Mutations in a minibinder against a Croceicoccus marinus monooxygenase

The target was the antibiotic biosynthesis monooxygenase from Croceicoccus marinus.

Target sequence: MAYSFLSRFRIKPGEEDRFVAAARRMEEQAPQEPGVLHFQFFRLDEPHMFAVLESFTDENADKAHMEYEQNKPLIAEMIECMDGHYEREMLHDLEPAR

Starting binder: QSEIETLRRSLKKMLKIAKRIIKRIKRAKGRDKKKLATLEAIYQALKAMLKALDDYDDDDDDDDDDEEEYLIKEAYDVIYAFAWFYMRGQ

Backbone model:
Amino acid sequence: MAYSFLSRFRIKPGEEDRFVAAARRMEEQAPQEPGVLHFQFFRLDEPHMFAVLESFTDENADKAHMEYEQNKPLIAEMIECMDGHYEREMLHDLEPAR
Amino acid sequence: QSEIETLRRSLKKMLKIAKRIIKRIKRAKGRDKKKLATLEAIYQALKAMLKALDDYDDDDDDDDDDEEEYLIKEAYDVIYAFAWFYMRGQ
Repeated sequence: MAYSFLSRFRIKPGEEDRFVAAARRMEEQAPQEPGVLHFQFFRLDEPHMFAVLESFTDENADKAHMEYEQNKPLIAEMIECMDGHYEREMLHDLEPAR
Repeated sequence: QSEIETLRRSLKKMLKIAKRIIKRIKRAKGRDKKKLATLEAIYQALKAMLKALDDYDDDDDDDDDDEEEYLIKEAYDVIYAFAWFYMRGQ
């Protein structure tokens, strides 16, 4: 069963271009990692609100993604653009894994 | 040295974000005491790390490549602890 979640967060006004540049780099890097099934950022309808959809083969793949040295500067840069509003929702397949 | 300055900037911004979240948790009725204690510990670690970088960079001619590399790694470890709390602990 995949380990998937959707995160929603707010970007500070004036920081969106910086955030989008970092997010695009992460979208290039993350799919090359073992166990990343899907990794994509979205802009939401509410001003300054964004989302990221992340799906991993298991929770350990997510942990590894967070720990890769090449990801740490990008993760830091993206967080720096945020205002502190951050919510995560776990996603489950419509059909239970066998 | 420019990597040290980059990390100092990141730590300062994360301290501001952490402070906002701490205030939000403290204002909420039925505050999550465990989450608050964890975040306050991370806040103090971020603060201590910033001080360590300030002390290293402060006119000290003790520019040991091993010490700088160690401090950079420690700064990323503290930043990672905050990132984990912020993006995965909420």

Every complex described here was modelled, and every binding outcome was predicted from those models rather than measured.

1. The mutant p.Ala83Asn + p.Gln90Asn ranked far worse than the starting design, our first parent. Ala83, in the binder's third helix, had lightly touched the target's Met66, Ile75 and Ile79, while Gln90, at the tail, had grazed the target's Tyr86 and Arg88. The mutant could not be placed reliably. A larger, polar asparagine may have suited that greasy patch poorly, although the mutations were not separated.

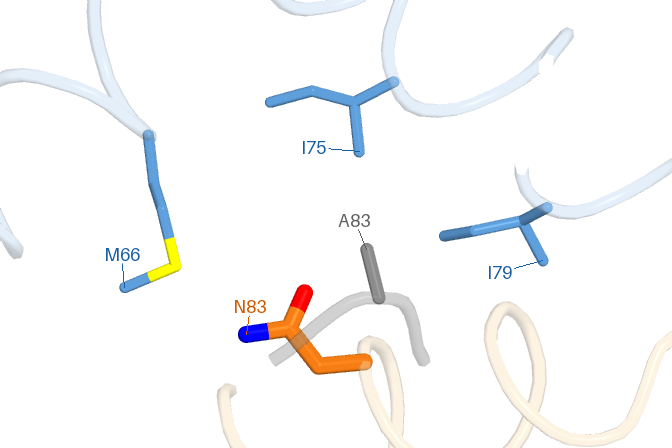
The binder's p.Ala83Asn, old side chain in gray and new in orange, with the target's Met66, Ile75 and Ile79 in blue. Throughout, dashed lines are the polar contacts of just the one model drawn; some don't hold up in repeat predictions, and the text doesn't count them.

2. With p.Tyr76Phe + p.Arg88Leu, the design underperformed badly in silico. In the parent's third helix, Tyr76 had rested on the target's Pro73, and Arg88 had made salt bridges with the target's Glu54 and Asp62. The mutations removed a hydroxyl and a positive charge, but without a trustworthy model, neither loss could be singled out.

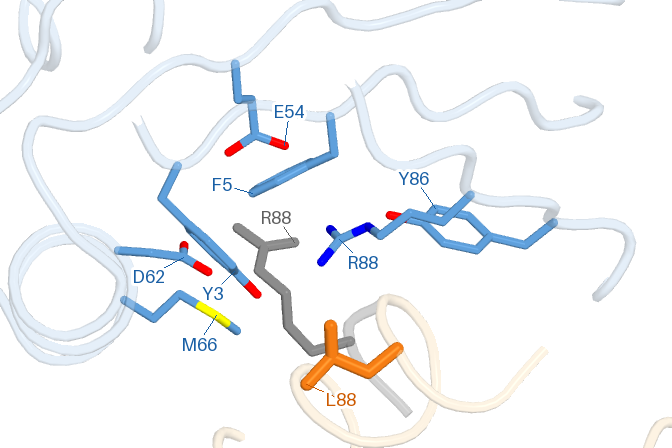
The binder's p.Arg88Leu beside the target's Phe5, Glu54, Asp62, Met66 and Arg88.

3. The pair p.Arg20His + p.Gln90Asn ranked about level with the parent, which we kept. Arg20, in the binder's first helix, had hydrogen-bonded to the backbone of the target's Asp83, whereas histidine found no lasting partner. Asn90 still brushed the target's Tyr86. The hydrogen bond therefore looked dispensable, and the tolerance of Asn90 pointed to Asn83 as the likelier problem in the first mutant.

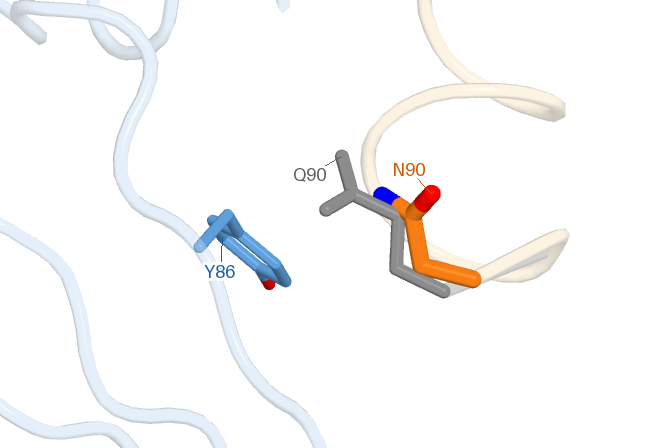
The binder's p.Gln90Asn near the target's Tyr86.

4. The mutant p.Tyr80Ile + p.Arg88Thr outperformed the parent in silico and replaced it. Tyr80, in the binder's third helix, had lain against the target's Met66, Glu67 and Lys72 and hydrogen-bonded to Glu67. Isoleucine gave up Glu67 and reached Ile75, a plausible match for a branched hydrocarbon. Thr88 abandoned the arginine's salt bridges but also ended its charge clash with the target's Arg88. Elsewhere, the binder's Ile79 and Trp84 gained the target's Ala76 and Asp62, respectively, and the binder's Arg24 lost its hydrogen bond to the target's Gly84 backbone. Either mutation, or both, could have supplied the benefit.

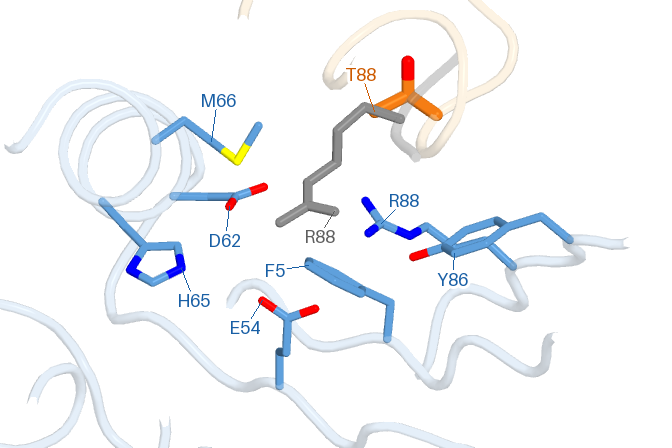
The binder's p.Arg88Thr with the target's Glu54, Asp62, Met66 and Arg88.

5. Next, p.Tyr76Glu + p.Tyr86Phe was expected to hurt binding severely. The binder's Tyr76 had covered the target's Lys72 and Pro73; glutamate lost that packing and brought a negative charge close to the target's Glu69. Phe86, near the end of the third helix, kept the tyrosine's contacts with the target's Ile79, Met82, Gly84 and Tyr86. Position 76 offered the more visible explanation, and new salt bridges elsewhere did not compensate.

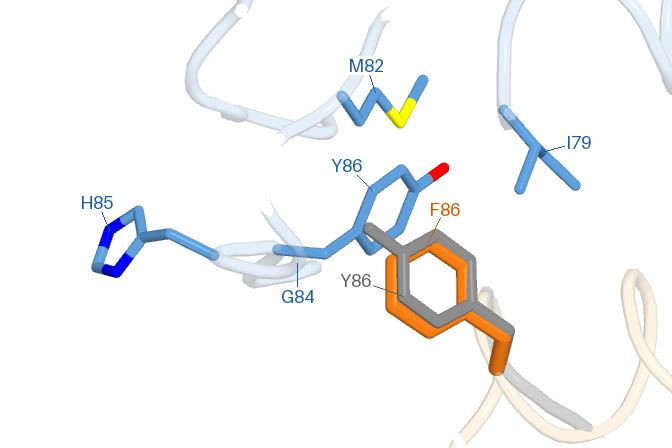
The binder's p.Tyr86Phe among the target's Ile79, Met82, Gly84 and Tyr86.

6. The combination p.Ser10Asn + p.Tyr76Arg made little predicted difference and was not adopted. Asn10, in the binder's first helix, preserved serine's hydrogen bond to the target's Glu80. Arg76 still lay along the target's Lys72 and Pro73 and added a salt bridge to Glu69. Its long, positive side chain apparently could stand in for the ring, although the added charge pairing brought no net gain.

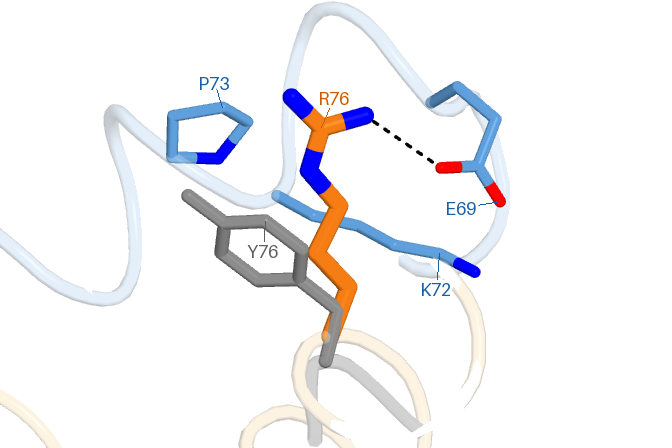
The binder's p.Tyr76Arg beside the target's Glu69, Lys72 and Pro73.

7. For p.Ile80Leu + p.Tyr86Phe, the ranking was worse than the parent's. The binder's Leu80 held on to the target's Met66 but lost Lys72 and Ile75, suggesting that the position of the branch mattered. Phe86 again kept the same neighbours, though a cost from its missing hydroxyl could not be excluded.

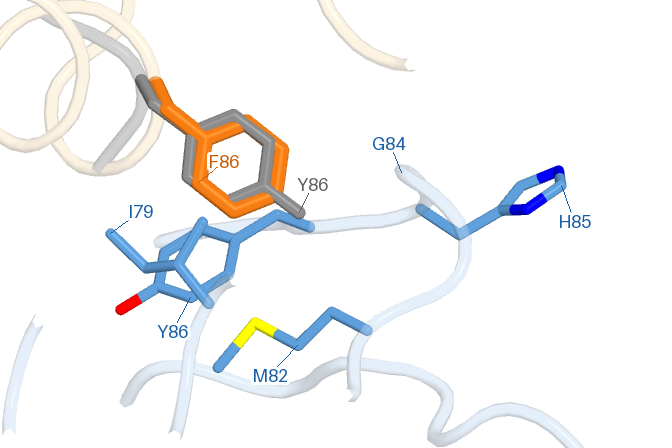
The binder's p.Tyr86Phe facing the target's Ile79, Met82, Gly84, His85 and Tyr86.

8. The mutant p.Tyr76Phe + p.Phe82Met fell far below the parent in the ranking. The binder's Tyr76 had leaned on the target's Lys72 and Pro73, and its Phe82, also in the third helix, had only grazed the target's Ile79. No dependable arrangement emerged. Both mutants carrying Phe76 had now ended this way, hinting that the site preferred a polar tip, though the parent's contacts did not show why.

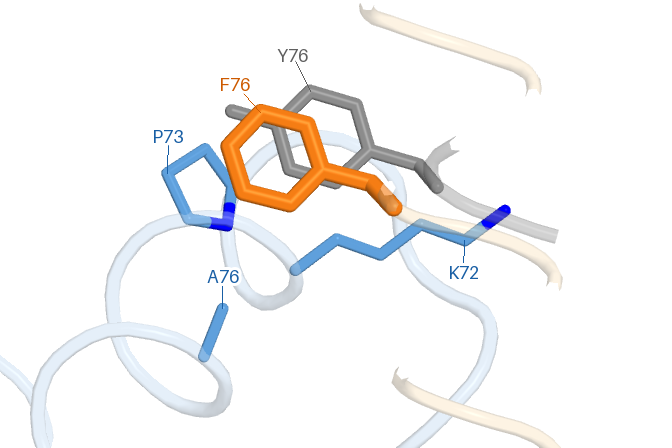
The binder's p.Tyr76Phe near the target's Lys72, Pro73 and Ala76.

9. The pair p.Lys12Arg + p.Met14Leu was expected to help binding and became the parent. In the binder's first helix, position 12 had no persistent target contact with either side chain. Met14 had touched the target's Ala76 and Ile79, whereas leucine settled against Ile79 and Glu80. The binder's Lys13 gained a salt bridge to that glutamate, its Ile17 also met it, and its Arg24 recovered the bond to the target's Gly84. The more compact leucine may have seated the helix better, but it was not tested alone.

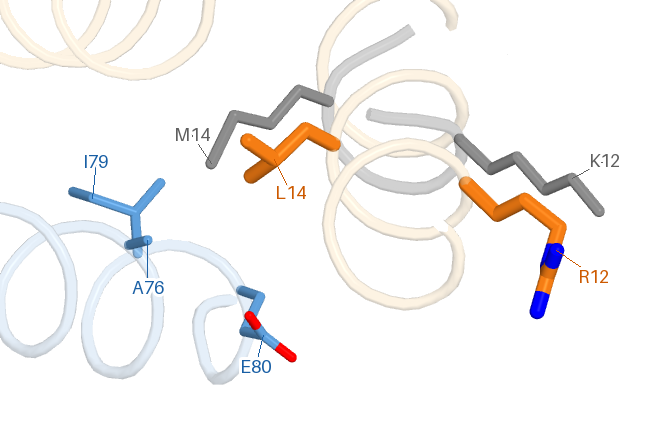
The binder's p.Met14Leu and p.Lys12Arg, with the target's Ala76, Ile79 and Glu80.

10. With p.Ser10Ala + p.Tyr86Phe, the design underperformed in silico. The binder's Ala10 could not hydrogen-bond to the target's Glu80 as serine had, and its Arg24 let go of the target's Gly84. Phe86 once more kept its contacts. The missing serine bond was a reasonable suspect, but every mutant containing Phe86 had also lost ground.

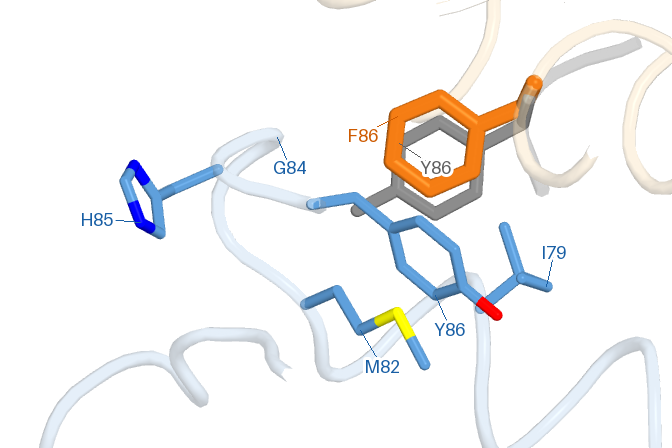
The binder's p.Tyr86Phe against the target's Ile79, Met82, Gly84 and Tyr86.

11. The mutant p.Lys13Arg + p.Ile17Met ranked much like the parent, which stayed. The binder's Arg13 lost lysine's packing and salt bridge with the target's Glu80 and remained near the like-charged target Arg18. Met17 retained Glu80 and added the target's Ile79, which the binder's Leu14 released. The hydrogen bonds from the binder's Arg20 and Arg24 also disappeared, so the first helix seemed able to trade contacts at little cost.

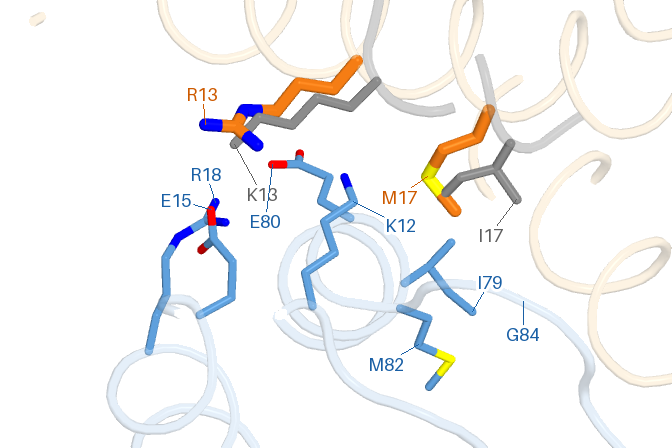
The binder's p.Lys13Arg and p.Ile17Met near the target's Arg18, Ile79 and Glu80.

12. The pair p.Ser10Ala + p.Lys13Arg underperformed by a wide margin in silico. The binder's Ala10 lost the hydrogen bond to the target's Glu80, while Arg13 left that glutamate, bonded to the target's Met82 backbone and approached the target's positively charged Lys12. The binder's Leu14 and Ile17 lost Glu80 too. Since Arg13 had been tolerated alongside Ser10, weakening both polar links together may have loosened the helix.

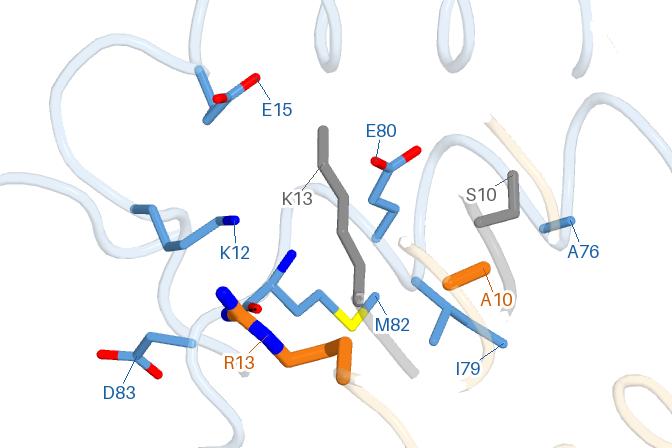
The binder's p.Lys13Arg and p.Ser10Ala with the target's Lys12, Glu80 and Met82.

13. Then p.Ile79Ala + p.Met87Tyr ranked far worse than the parent. In the binder's third helix, Ile79 had rested on the target's Ala76, and Met87 had nestled among the target's Met66, Ile79 and Tyr86. The mutant's placement was uncertain. Trimming one hydrophobic side chain and swapping a flexible one for a stiff ring could each have spoiled the fit.

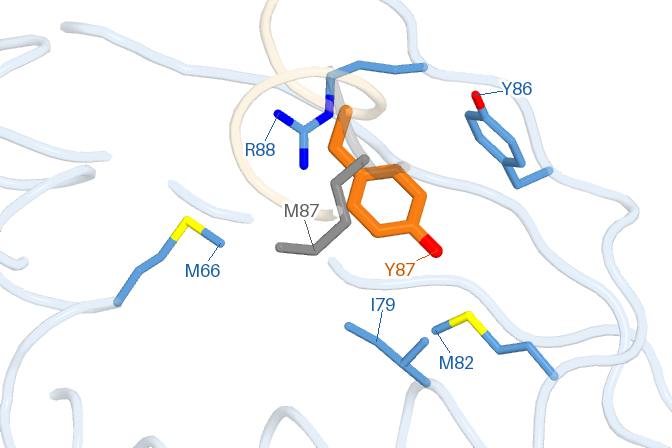
The binder's p.Met87Tyr among the target's Met66, Ile79, Met82 and Tyr86.

14. The mutant p.Asp62Glu + p.Gln90Asn was expected to leave binding essentially unchanged, and we retained the parent. The binder's position 62, in an acidic loop, and position 90, at its tail, made no sustained target contact before or after, which fitted the neutral result.

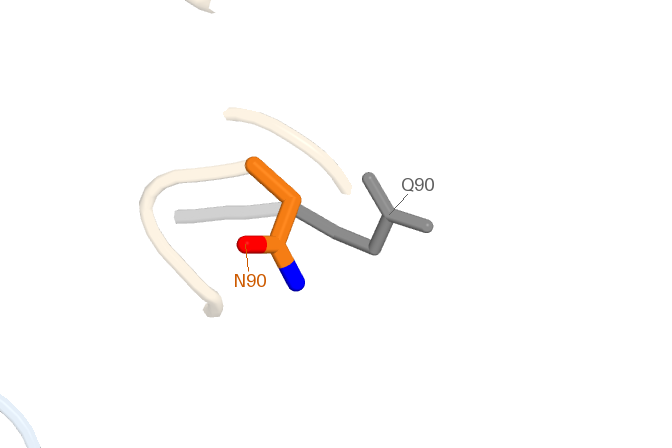
The binder's p.Gln90Asn, with no target residue close enough to be drawn.

15. For p.Ile72Leu + p.Thr88His, the ranking hardly moved, so neither mutation was carried forward. The binder's position 72, in the third helix, stayed clear of the target. His88 lay against the target's Arg88 and hydrogen-bonded to it, where threonine had merely brushed it. Further hydrogen bonds appeared at the target's Gly84 and His85, while the binder's Lys13 lost its salt bridge. These exchanges may have cancelled out.

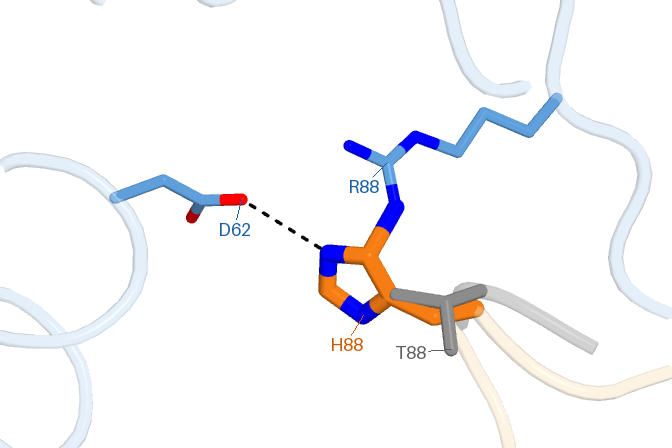
The binder's p.Thr88His beside the target's Asp62 and Arg88.

16. The pair p.Leu14Val + p.Arg24Val performed on a par with the parent in silico and was set aside. The binder's shorter Val14 only skimmed the target's Ile79 and Glu80, and Val24 lost arginine's bond to the target's Gly84 backbone. The binder's Lys13 salt bridge went as well. Evidently the model tolerated a smaller aliphatic residue at position 14 and did not depend on Arg24.

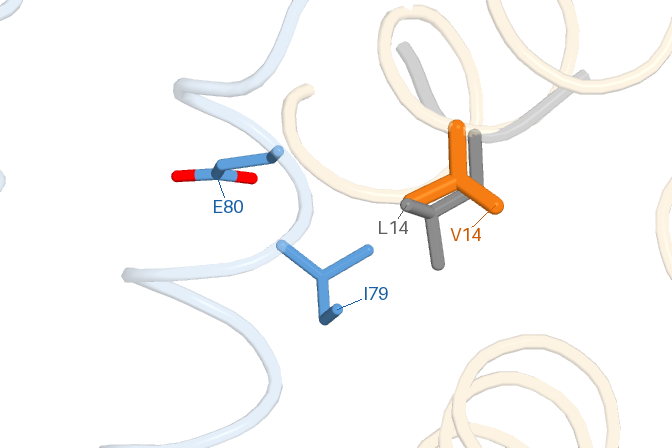
The binder's p.Leu14Val facing the target's Ile79 and Glu80.

17. The mutant p.Leu14Tyr + p.Met87Tyr was expected to hurt binding. The binder adopted a different pose. Its Tyr14 hydrogen-bonded to the target's Glu80 but no longer packed against Ile79. Its Tyr87 left the target's Met66 and Tyr86 for Lys12, Glu80 and Met82, keeping Ile79 and making a backbone hydrogen bond with Gly84. The rings may have been too bulky for the original arrangement.

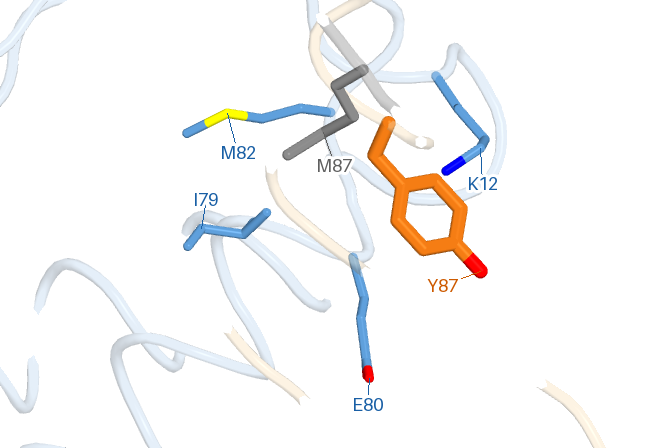
The binder's p.Met87Tyr with the target's Lys12, Ile79, Glu80 and Met82, the old binder laid onto the new pose.

18. With p.Ile17Phe + p.Phe82Lys, the ranking dropped sharply. In the parent, the binder's Ile17 had touched the target's Glu80, and its Phe82 had lain against the target's Ile79. The mutant yielded no credible pose. Crowding at position 17 or a charge beside that isoleucine could have been responsible; notably, both mutants lacking Phe82 had fared very poorly.

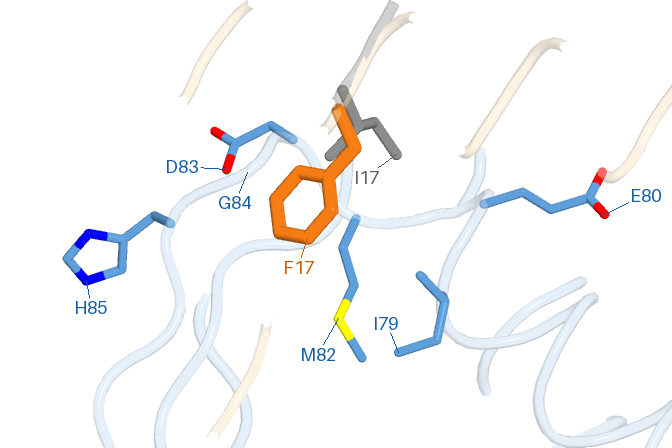
The binder's p.Ile17Phe near the target's Ile79, Glu80 and Met82, the mutant laid onto the parent's pose.

19. The mutant p.Ser10Val + p.Leu14Phe underperformed heavily in silico. The binder's Val10 touched the target's Glu80 but could not hydrogen-bond to it, and Phe14 kept the target's Ile79 while losing Glu80. The binder's Ile17, Arg20 and Arg24 lost contacts too. A missing hydrogen-bond donor and a bulky ring may together have displaced the first helix.

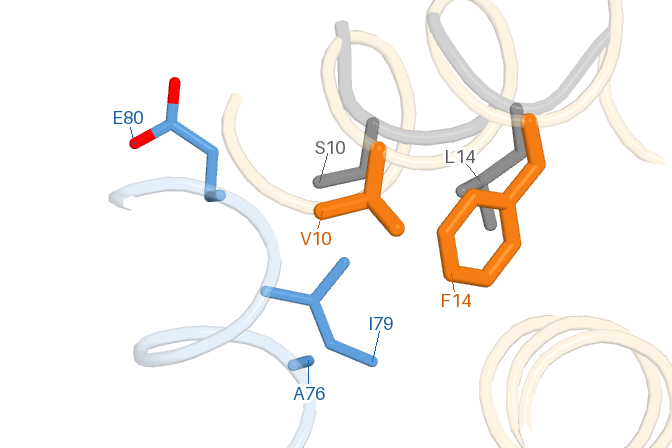
The binder's p.Leu14Phe and p.Ser10Val with the target's Ala76, Ile79 and Glu80, the old binder laid onto the new pose.

The best design was therefore mutant 9, carrying p.Lys12Arg + p.Met14Leu + p.Tyr80Ile + p.Arg88Thr. It ranked better than the start, and its interface was predicted with confidence.

Final binder: QSEIETLRRSLRKLLKIAKRIIKRIKRAKGRDKKKLATLEAIYQALKAMLKALDDYDDDDDDDDDDEEEYLIKEAYDVIIAFAWFYMTGQ

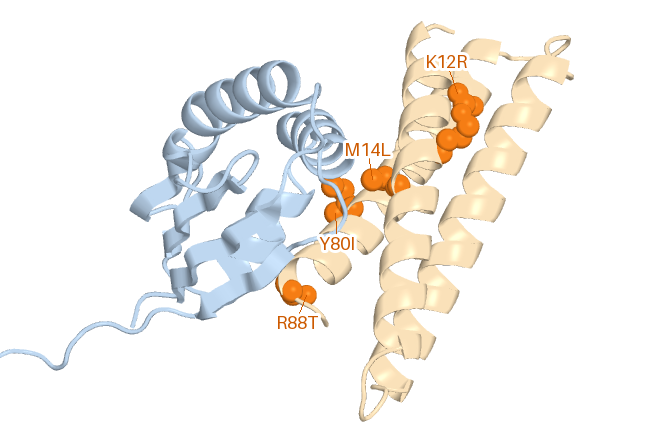
The whole final complex, target in pale blue and binder in pale orange, with side chains that differ from the start as orange spheres.

What did this target want? With the caution that mutations always came in pairs, the predictions favored a hydrophobic third helix covering the target's Met66, Ile75, Ile79 and Tyr86. On the binder, that meant branched Ile79 and Ile80, small Ala83, flexible Met87, and aromatic Phe82, Trp84 and Tyr86, although Trp84 was never varied. Binder position 76 suited tyrosine or arginine lying over the target's Lys72 and Pro73, and position 88 did well with threonine or histidine.

On the first helix, the predictions favored serine or asparagine at position 10 to hydrogen-bond with the target's Glu80, and modest, nonaromatic hydrophobic residues at 14 and 17. The polar contacts of the binder's Lys13, Arg20 and Arg24 could be lost without a clear penalty. The binder features to avoid, going by the predictions, were a nonpolar residue at 10, aromatic rings at 14, 17 or 87, phenylalanine in place of Tyr76 or Tyr86, polar bulk at 83, and a negative charge at 76 beside the target's Glu69.